Nanobody variants against a glyoxalase/extradiol ring-cleavage dioxygenase

The target was a protein of the glyoxalase/extradiol ring-cleavage dioxygenase family, or possibly one domain of it.

Target sequence: MRPFHLALPCANLQETRAFYTNVLGCKVGREDETWVDLDLFGHQLVFHYCGGAVLEQYFNPVDKHQVPMPHFGVILKPQQFDELAARLRGNVNFVIEPCRRFKGTPGEQDTMFFHDNNGYALEFKAFEDDRFIFEPFVD

Starting nanobody: QLQLVESGGGLVQAGGSMRLSCAASRNIRVIRVGWHRQAPGKQRELVAKIFLGLIDYADSVKGRFTISRDNTKNTVYLQMNSLKVEDTAVYYCAAYIAATYETYWGQGTQVTVSS

In silico complex, binder last:
Amino acid sequence: MRPFHLALPCANLQETRAFYTNVLGCKVGREDETWVDLDLFGHQLVFHYCGGAVLEQYFNPVDKHQVPMPHFGVILKPQQFDELAARLRGNVNFVIEPCRRFKGTPGEQDTMFFHDNNGYALEFKAFEDDRFIFEPFVD
Amino acid sequence: QLQLVESGGGLVQAGGSMRLSCAASRNIRVIRVGWHRQAPGKQRELVAKIFLGLIDYADSVKGRFTISRDNTKNTVYLQMNSLKVEDTAVYYCAAYIAATYETYWGQGTQVTVSS
Repeated sequence: MRPFHLALPCANLQETRAFYTNVLGCKVGREDETWVDLDLFGHQLVFHYCGGAVLEQYFNPVDKHQVPMPHFGVILKPQQFDELAARLRGNVNFVIEPCRRFKGTPGEQDTMFFHDNNGYALEFKAFEDDRFIFEPFVD
Repeated sequence: QLQLVESGGGLVQAGGSMRLSCAASRNIRVIRVGWHRQAPGKQRELVAKIFLGLIDYADSVKGRFTISRDNTKNTVYLQMNSLKVEDTAVYYCAAYIAATYETYWGQGTQVTVSS
């Protein structure tokens, strides 16, 4: 599987770099005066300074939660999810705290949602059975 | 909802020192927090701000004021040294929530520097 690439605008490059390295534990790739590459669990996340543009948020009700849109993140192995969740507790403002959803179904997963320093919504997930990453959601 | 409570203001002689505290009602580690001040007849101005170890000061206070944070107490401090009469103002603590574009303000604390 080849790495995913995402580029987003940000209002403060140094603060965004600090959030992703200090809070999320990402390593910095390449960087310049106006952009930074971050290694987000093997995927390339790039922020470009843009003078203050921010995405509009929409909330979609899914499984008893108000899910912020758009959102992005990585489907992690269960151990990676647990380690990240432990790192984030007490250190971010969760929209949805780490929790188990769809218990007893193929879609059983751990999930958590929080905002970064720009207000972007991140979701990290882990499945008990990776075969079902692409299976339809059933309730 | 985030609540901020300032303390530590009062009367001090020029050349003296004072420490302001801003207690937050929840964890502020990943929240930008700053001190602002408003002198009589003037606009509110940023004095200092802190985010994840990144610190900025207004030019007028560099070398005299120090902002710091104690995450275990959800508290931000402003240590003010070598105070001048010009530092007389109401000092406000502010927290900036990027996700909602909201700024939360404390009630303010008066600092009066006499000559």

The site comprised a helical face of the target (Q14, E15, A18, F19, N22, V23) and three stretches of loop and strand: V54 to E56, G90 to N93, and H115 to G119. Numbering is sequential along each chain and follows no antibody scheme. All structures were predicted, and the effect of each replacement was judged by computation rather than measurement. Each trial altered the working design, meaning the best nanobody so far. The starting design could not be placed on the target with confidence.

Trial 1. With L to Y at position 54, in CDR2, the modelled interface deteriorated. Neither version had a reliable pose, so no contacts could explain why the larger aromatic side chain fared worse.

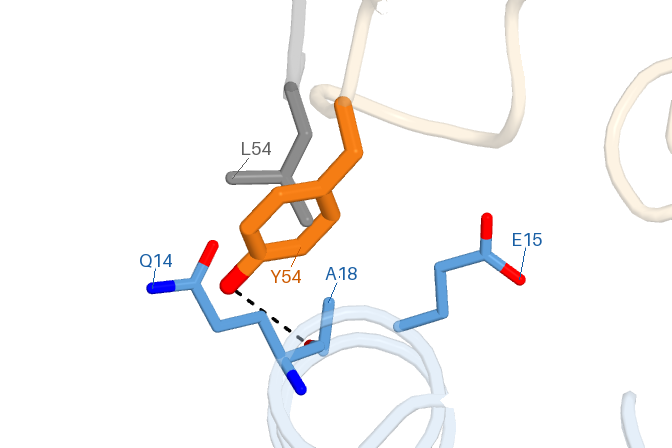
L to Y at position 54, with the old side chain gray, the new one orange, and target Q14, E15 and A18 blue. Throughout, dashed lines are the polar contacts of just the one model drawn; the description keeps to bonds found in a majority of the models.

Trial 2. The replacement A to T at position 98, in CDR3, made the modelled interface deteriorate. The placement stayed uncertain, leaving the cause unknown, and alanine was retained.

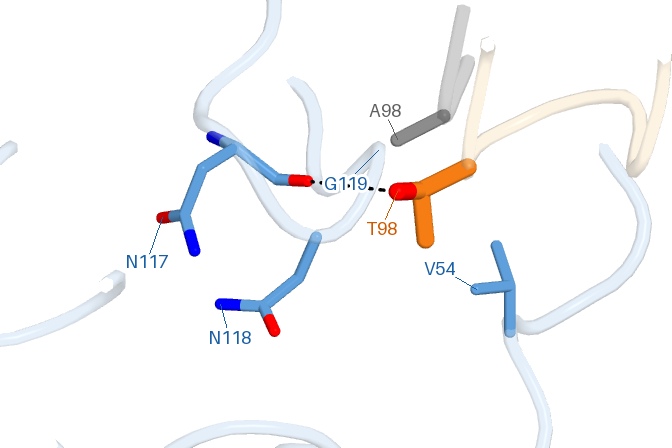
A to T at position 98, with target V54, N117, N118 and G119.

Trial 3. Two CDR1 replacements came together, R to T at position 29 and V to Y at position 30, and the modelled interface deteriorated. There was no dependable pose to interpret, and neither change could be blamed alone. The start remained the working design.

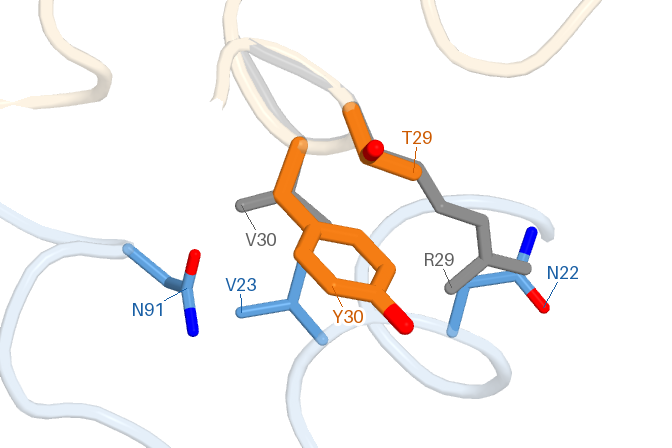
R to T at position 29 and V to Y at position 30, with target N22, V23 and N91 and the old binder laid onto the new pose.

Trial 4. After R to K at position 32 (CDR1) and L to I at position 54 (CDR2), the modelled interface improved. A confident pose emerged, in which binder K32 formed a salt bridge with target E15 and binder I54 rested against target Q14 and E15. Lysine keeps arginine's charge in a smaller end group, and isoleucine branches closer to the backbone than leucine. Either shape may have suited the helix better, but their contributions were not separated. Both were carried forward.

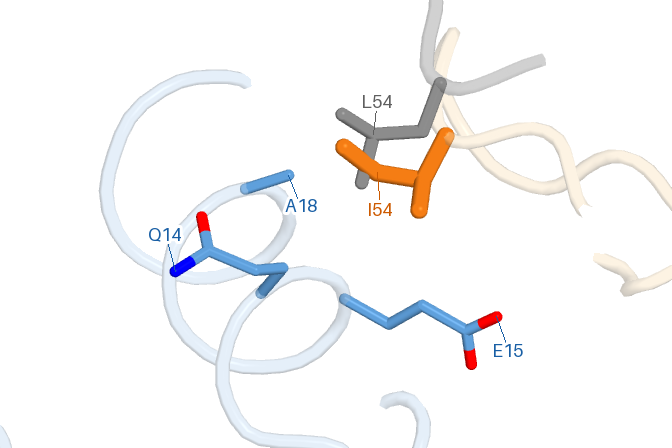
L to I at position 54, with target Q14, E15 and A18.

Trial 5. G to E at position 53, in CDR2, improved the modelled interface. Glycine had made no consistent contact, whereas glutamate hydrogen-bonded to target N22, whose amide can donate to a carboxylate. That bond plausibly outweighed the loss of a contact between binder V30 and target N91. E53 joined the working design.

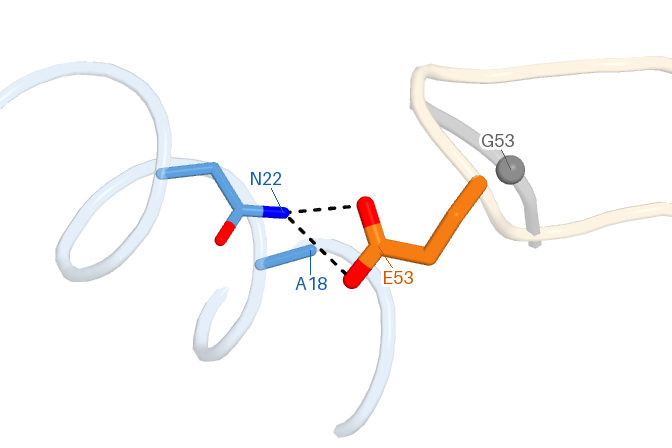
G to E at position 53, with target A18 and N22.

Trial 6. With L to Q at position 52, in CDR2, the modelled interface deteriorated sharply. Leucine had lain against target A18, F19 and V23, and the variant had no reliable pose. A polar amide was probably a poor match for this hydrophobic patch, and leucine stayed.

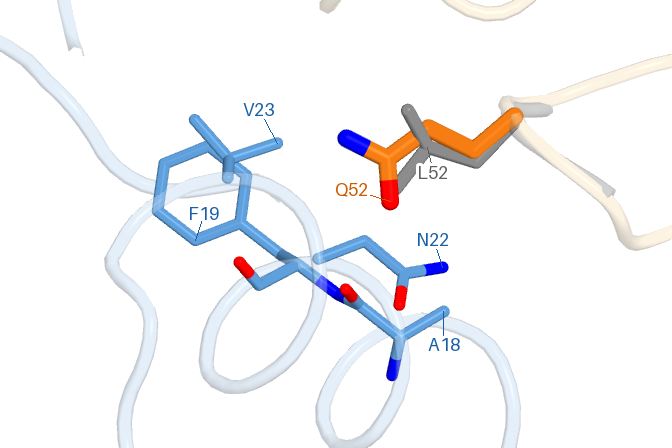
L to Q at position 52, laid onto the earlier pose, with target A18, F19, N22 and V23.

Trial 7. E to P at position 53 caused a large deterioration in the modelled interface. Glutamate had bonded to target N22, and with proline the nanobody could no longer be placed confidently. Glycine had supported a pose without that bond, so proline's rigid backbone may also have distorted CDR2.

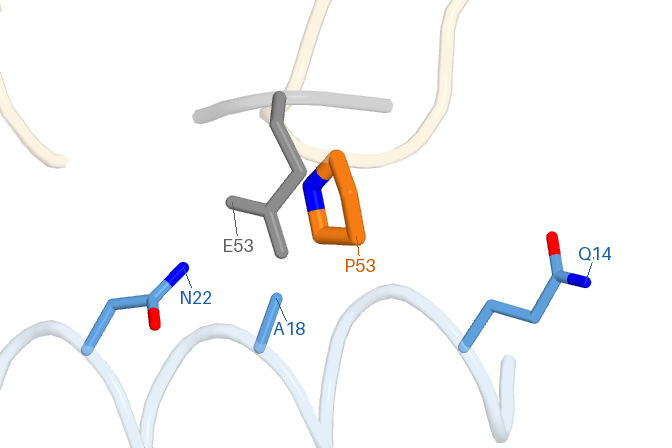
E to P at position 53, laid onto the earlier pose, with target Q14, A18 and N22.

Trial 8. When V to T at position 30 (CDR1) was combined with F to V at position 51 (CDR2), the modelled interface deteriorated greatly. Binder V30 had touched target F19, V23 and V92, while binder F51 had met target E15, F19 and N117. No dependable pose remained. Adding a hydroxyl and removing a ring could each have disrupted the nonpolar cover around target F19, though neither was tested alone.

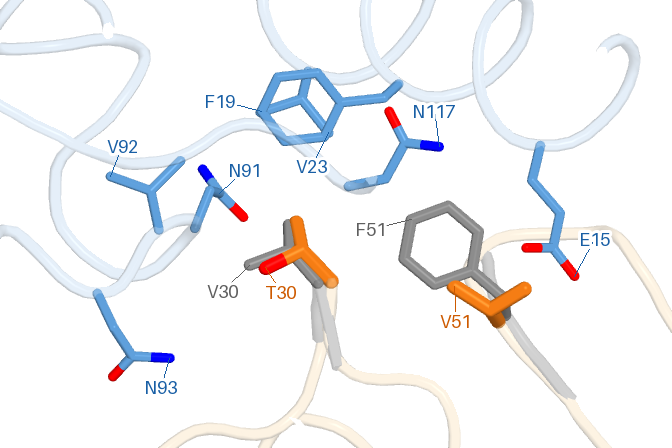
V to T at position 30 and F to V at position 51, laid onto the earlier pose, with target residues including E15, F19, V23, V92 and N117.

Trial 9. K to Y at position 32, in CDR1, made the modelled interface deteriorate severely. Lysine had paired with target E15, and the variant's placement was uncertain. A bulky, neutral ring cannot form that salt bridge, which likely contributed. The working design kept lysine.

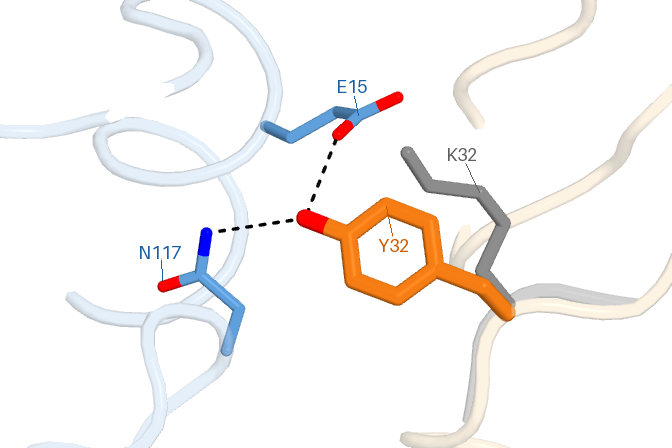
K to Y at position 32, with target E15 and N117.

Trial 10. With Y to R at position 101, in CDR3, the modelled interface improved. Tyrosine had leaned on target V54, while arginine formed a salt bridge with target E56 in the same loop. A long, positive side chain appeared to suit this acidic spot better than the ring, and R101 was carried forward.

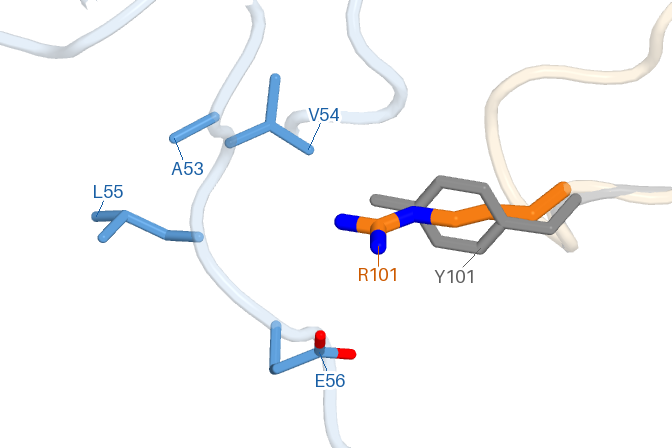
Y to R at position 101, with target A53, V54, L55 and E56.

Trial 11. Following E to I at position 53, the modelled interface deteriorated sharply. Isoleucine's side chain could not reproduce the hydrogen bond to target N22, and the pose became unreliable. Since glycine had been tolerated, branched nonpolar bulk beside that amide may have carried a further cost.

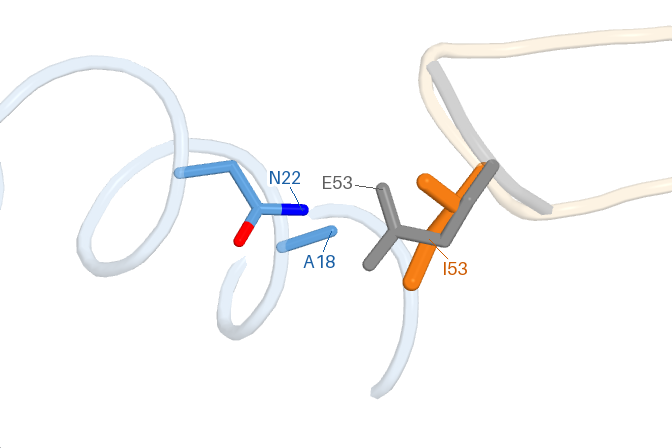
E to I at position 53, laid onto the earlier pose, with target A18 and N22.

Trial 12. L to F at position 52 brought a large deterioration in the modelled interface. Phenylalanine kept leucine's contacts with target A18, F19 and V23 and added N22. Elsewhere, binder K32 gained a close contact with target E15, and binder A98 shifted from target N118 to N117. These contacts did not explain so large a decline, although the ring may have been too bulky to sit well.

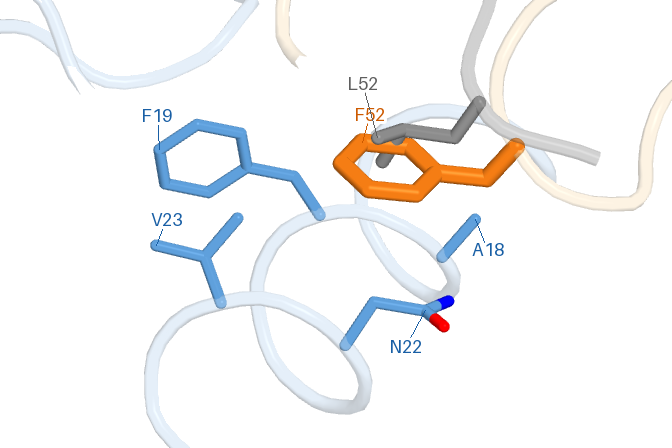
L to F at position 52, with target A18, F19, N22 and V23.

Trial 13. The paired CDR2 replacements E to Q at position 53 and I to N at position 54 made the modelled interface deteriorate greatly. Binder E53 had bonded to target N22, and binder I54 had covered target Q14, E15 and A18. The variant lacked a trustworthy pose. The lost charge, the lost nonpolar surface or both could have been responsible.

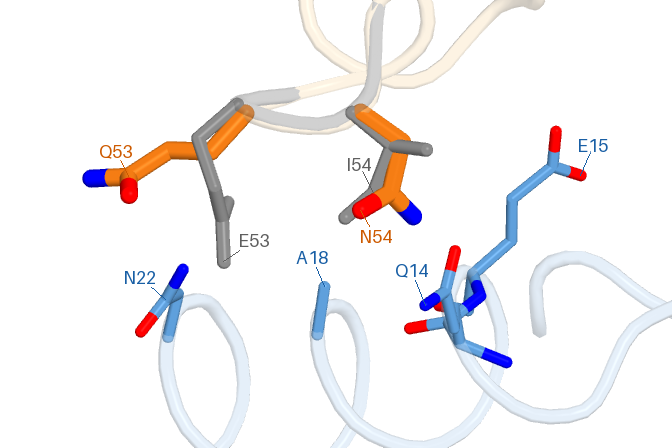
E to Q at position 53 and I to N at position 54, laid onto the earlier pose, with target Q14, E15, A18 and N22.

Trial 14. With I to T at position 54, the modelled interface deteriorated. Of isoleucine's target partners, Q14, E15 and A18, the smaller and more polar threonine kept only E15. New contacts from binder V30 to target N91 and from binder E53 to target A18 apparently did not compensate, and isoleucine stayed.

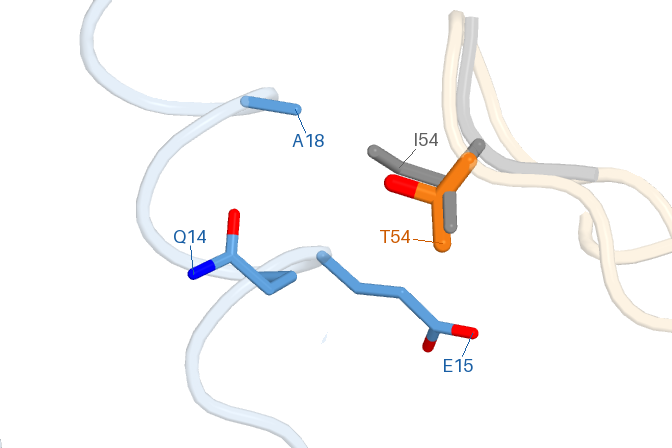
I to T at position 54, with target Q14, E15 and A18.

Trial 15. L to M at position 52 together with I to V at position 54 left the modelled interface about level. Methionine retained target A18 and V23 and exchanged F19 for N22, while valine retained Q14 and E15 but lost A18. Binder D56 also no longer sat near the like charge of target E15, which may have offset those losses. This aliphatic pair seemed tolerated but was not carried forward.

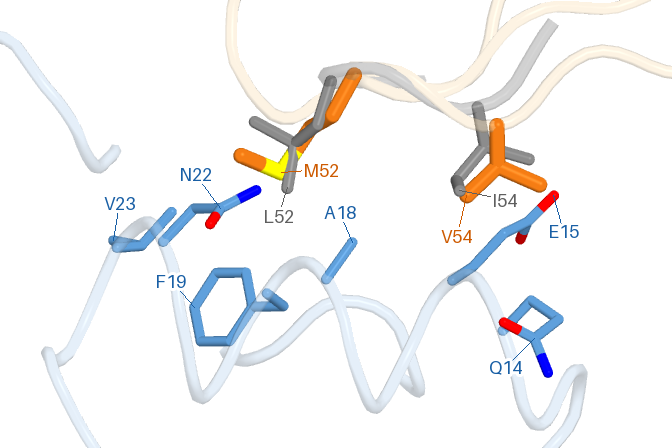
L to M at position 52 and I to V at position 54, with target Q14, E15, A18, F19, N22 and V23.

Trial 16. After R to F at position 26, in CDR1, the modelled interface was essentially unchanged. Arginine had only grazed target N93, and phenylalanine made no consistent contact, suggesting a peripheral position. Arginine was retained.

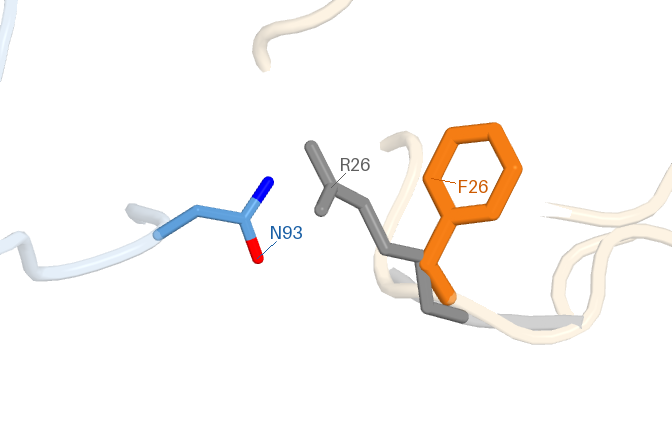
R to F at position 26, with target N93.

Trial 17. A to T at position 98, now made in the current working design, caused the modelled interface to deteriorate. Alanine had rested against target N118. Threonine kept that contact, touched target N117 and hydrogen-bonded to its backbone. The added contacts did not account for the result, which agreed with trial 2.

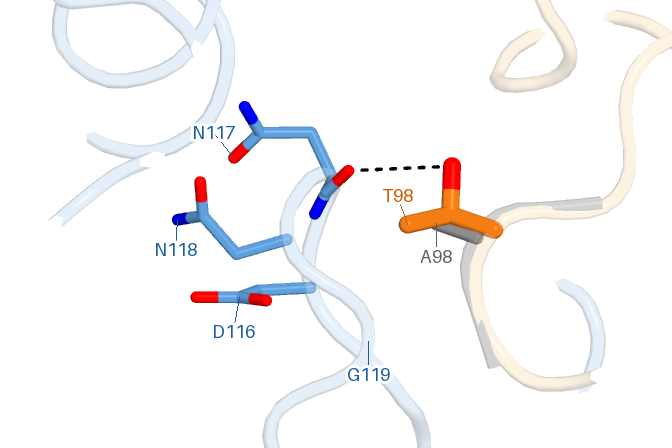
A to T at position 98, with target D116, N117, N118 and G119.

The best design overall was the one from trial 10, carrying R to K at position 32, G to E at position 53, L to I at position 54 and Y to R at position 101. Its modelled interface was far better than the start's and was predicted with moderate confidence.

Final sequence: QLQLVESGGGLVQAGGSMRLSCAASRNIRVIKVGWHRQAPGKQRELVAKIFLEIIDYADSVKGRFTISRDNTKNTVYLQMNSLKVEDTAVYYCAAYIAATRETYWGQGTQVTVSS

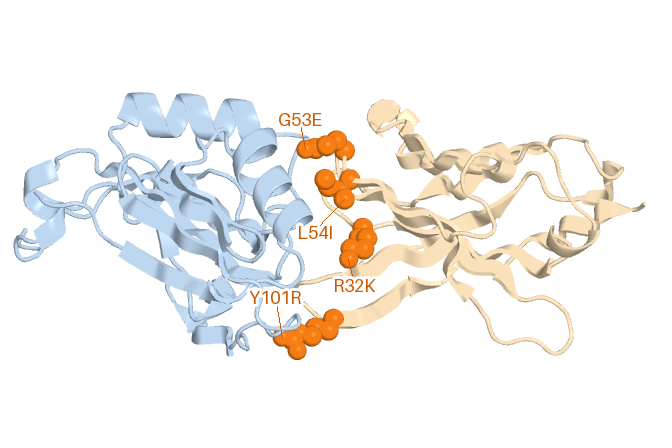
The whole final complex, with the target pale blue, the binder pale orange and the side chains that differ from the start as orange spheres.

Against this target, the predictions favored a hydrophobic centre flanked by polar partners. Binder V30, F51 and L52 gathered around target F19, and binder I54 extended the cover along the helix. Medium-sized aliphatic side chains suited positions 52 and 54. Around them, the models favored lysine at 32 for target E15, glutamate at 53 for target N22, arginine at 101 for target E56, and a small alanine at 98 beside target N118.

Other contacts were never tested in isolation. Binder N27 and R29 hydrogen-bonded to the target G90 backbone and N91 respectively, binder A99 touched target H115, and binder D56 remained a possible source of repulsion near target E15.

The predictions disfavored polar or aromatic replacements at 52 and 54, proline or isoleucine at 53, tyrosine at 32, threonine at 98, and reducing the nonpolar surface at 30 and 51 together. Extra contacts alone did not ensure a better modelled interface.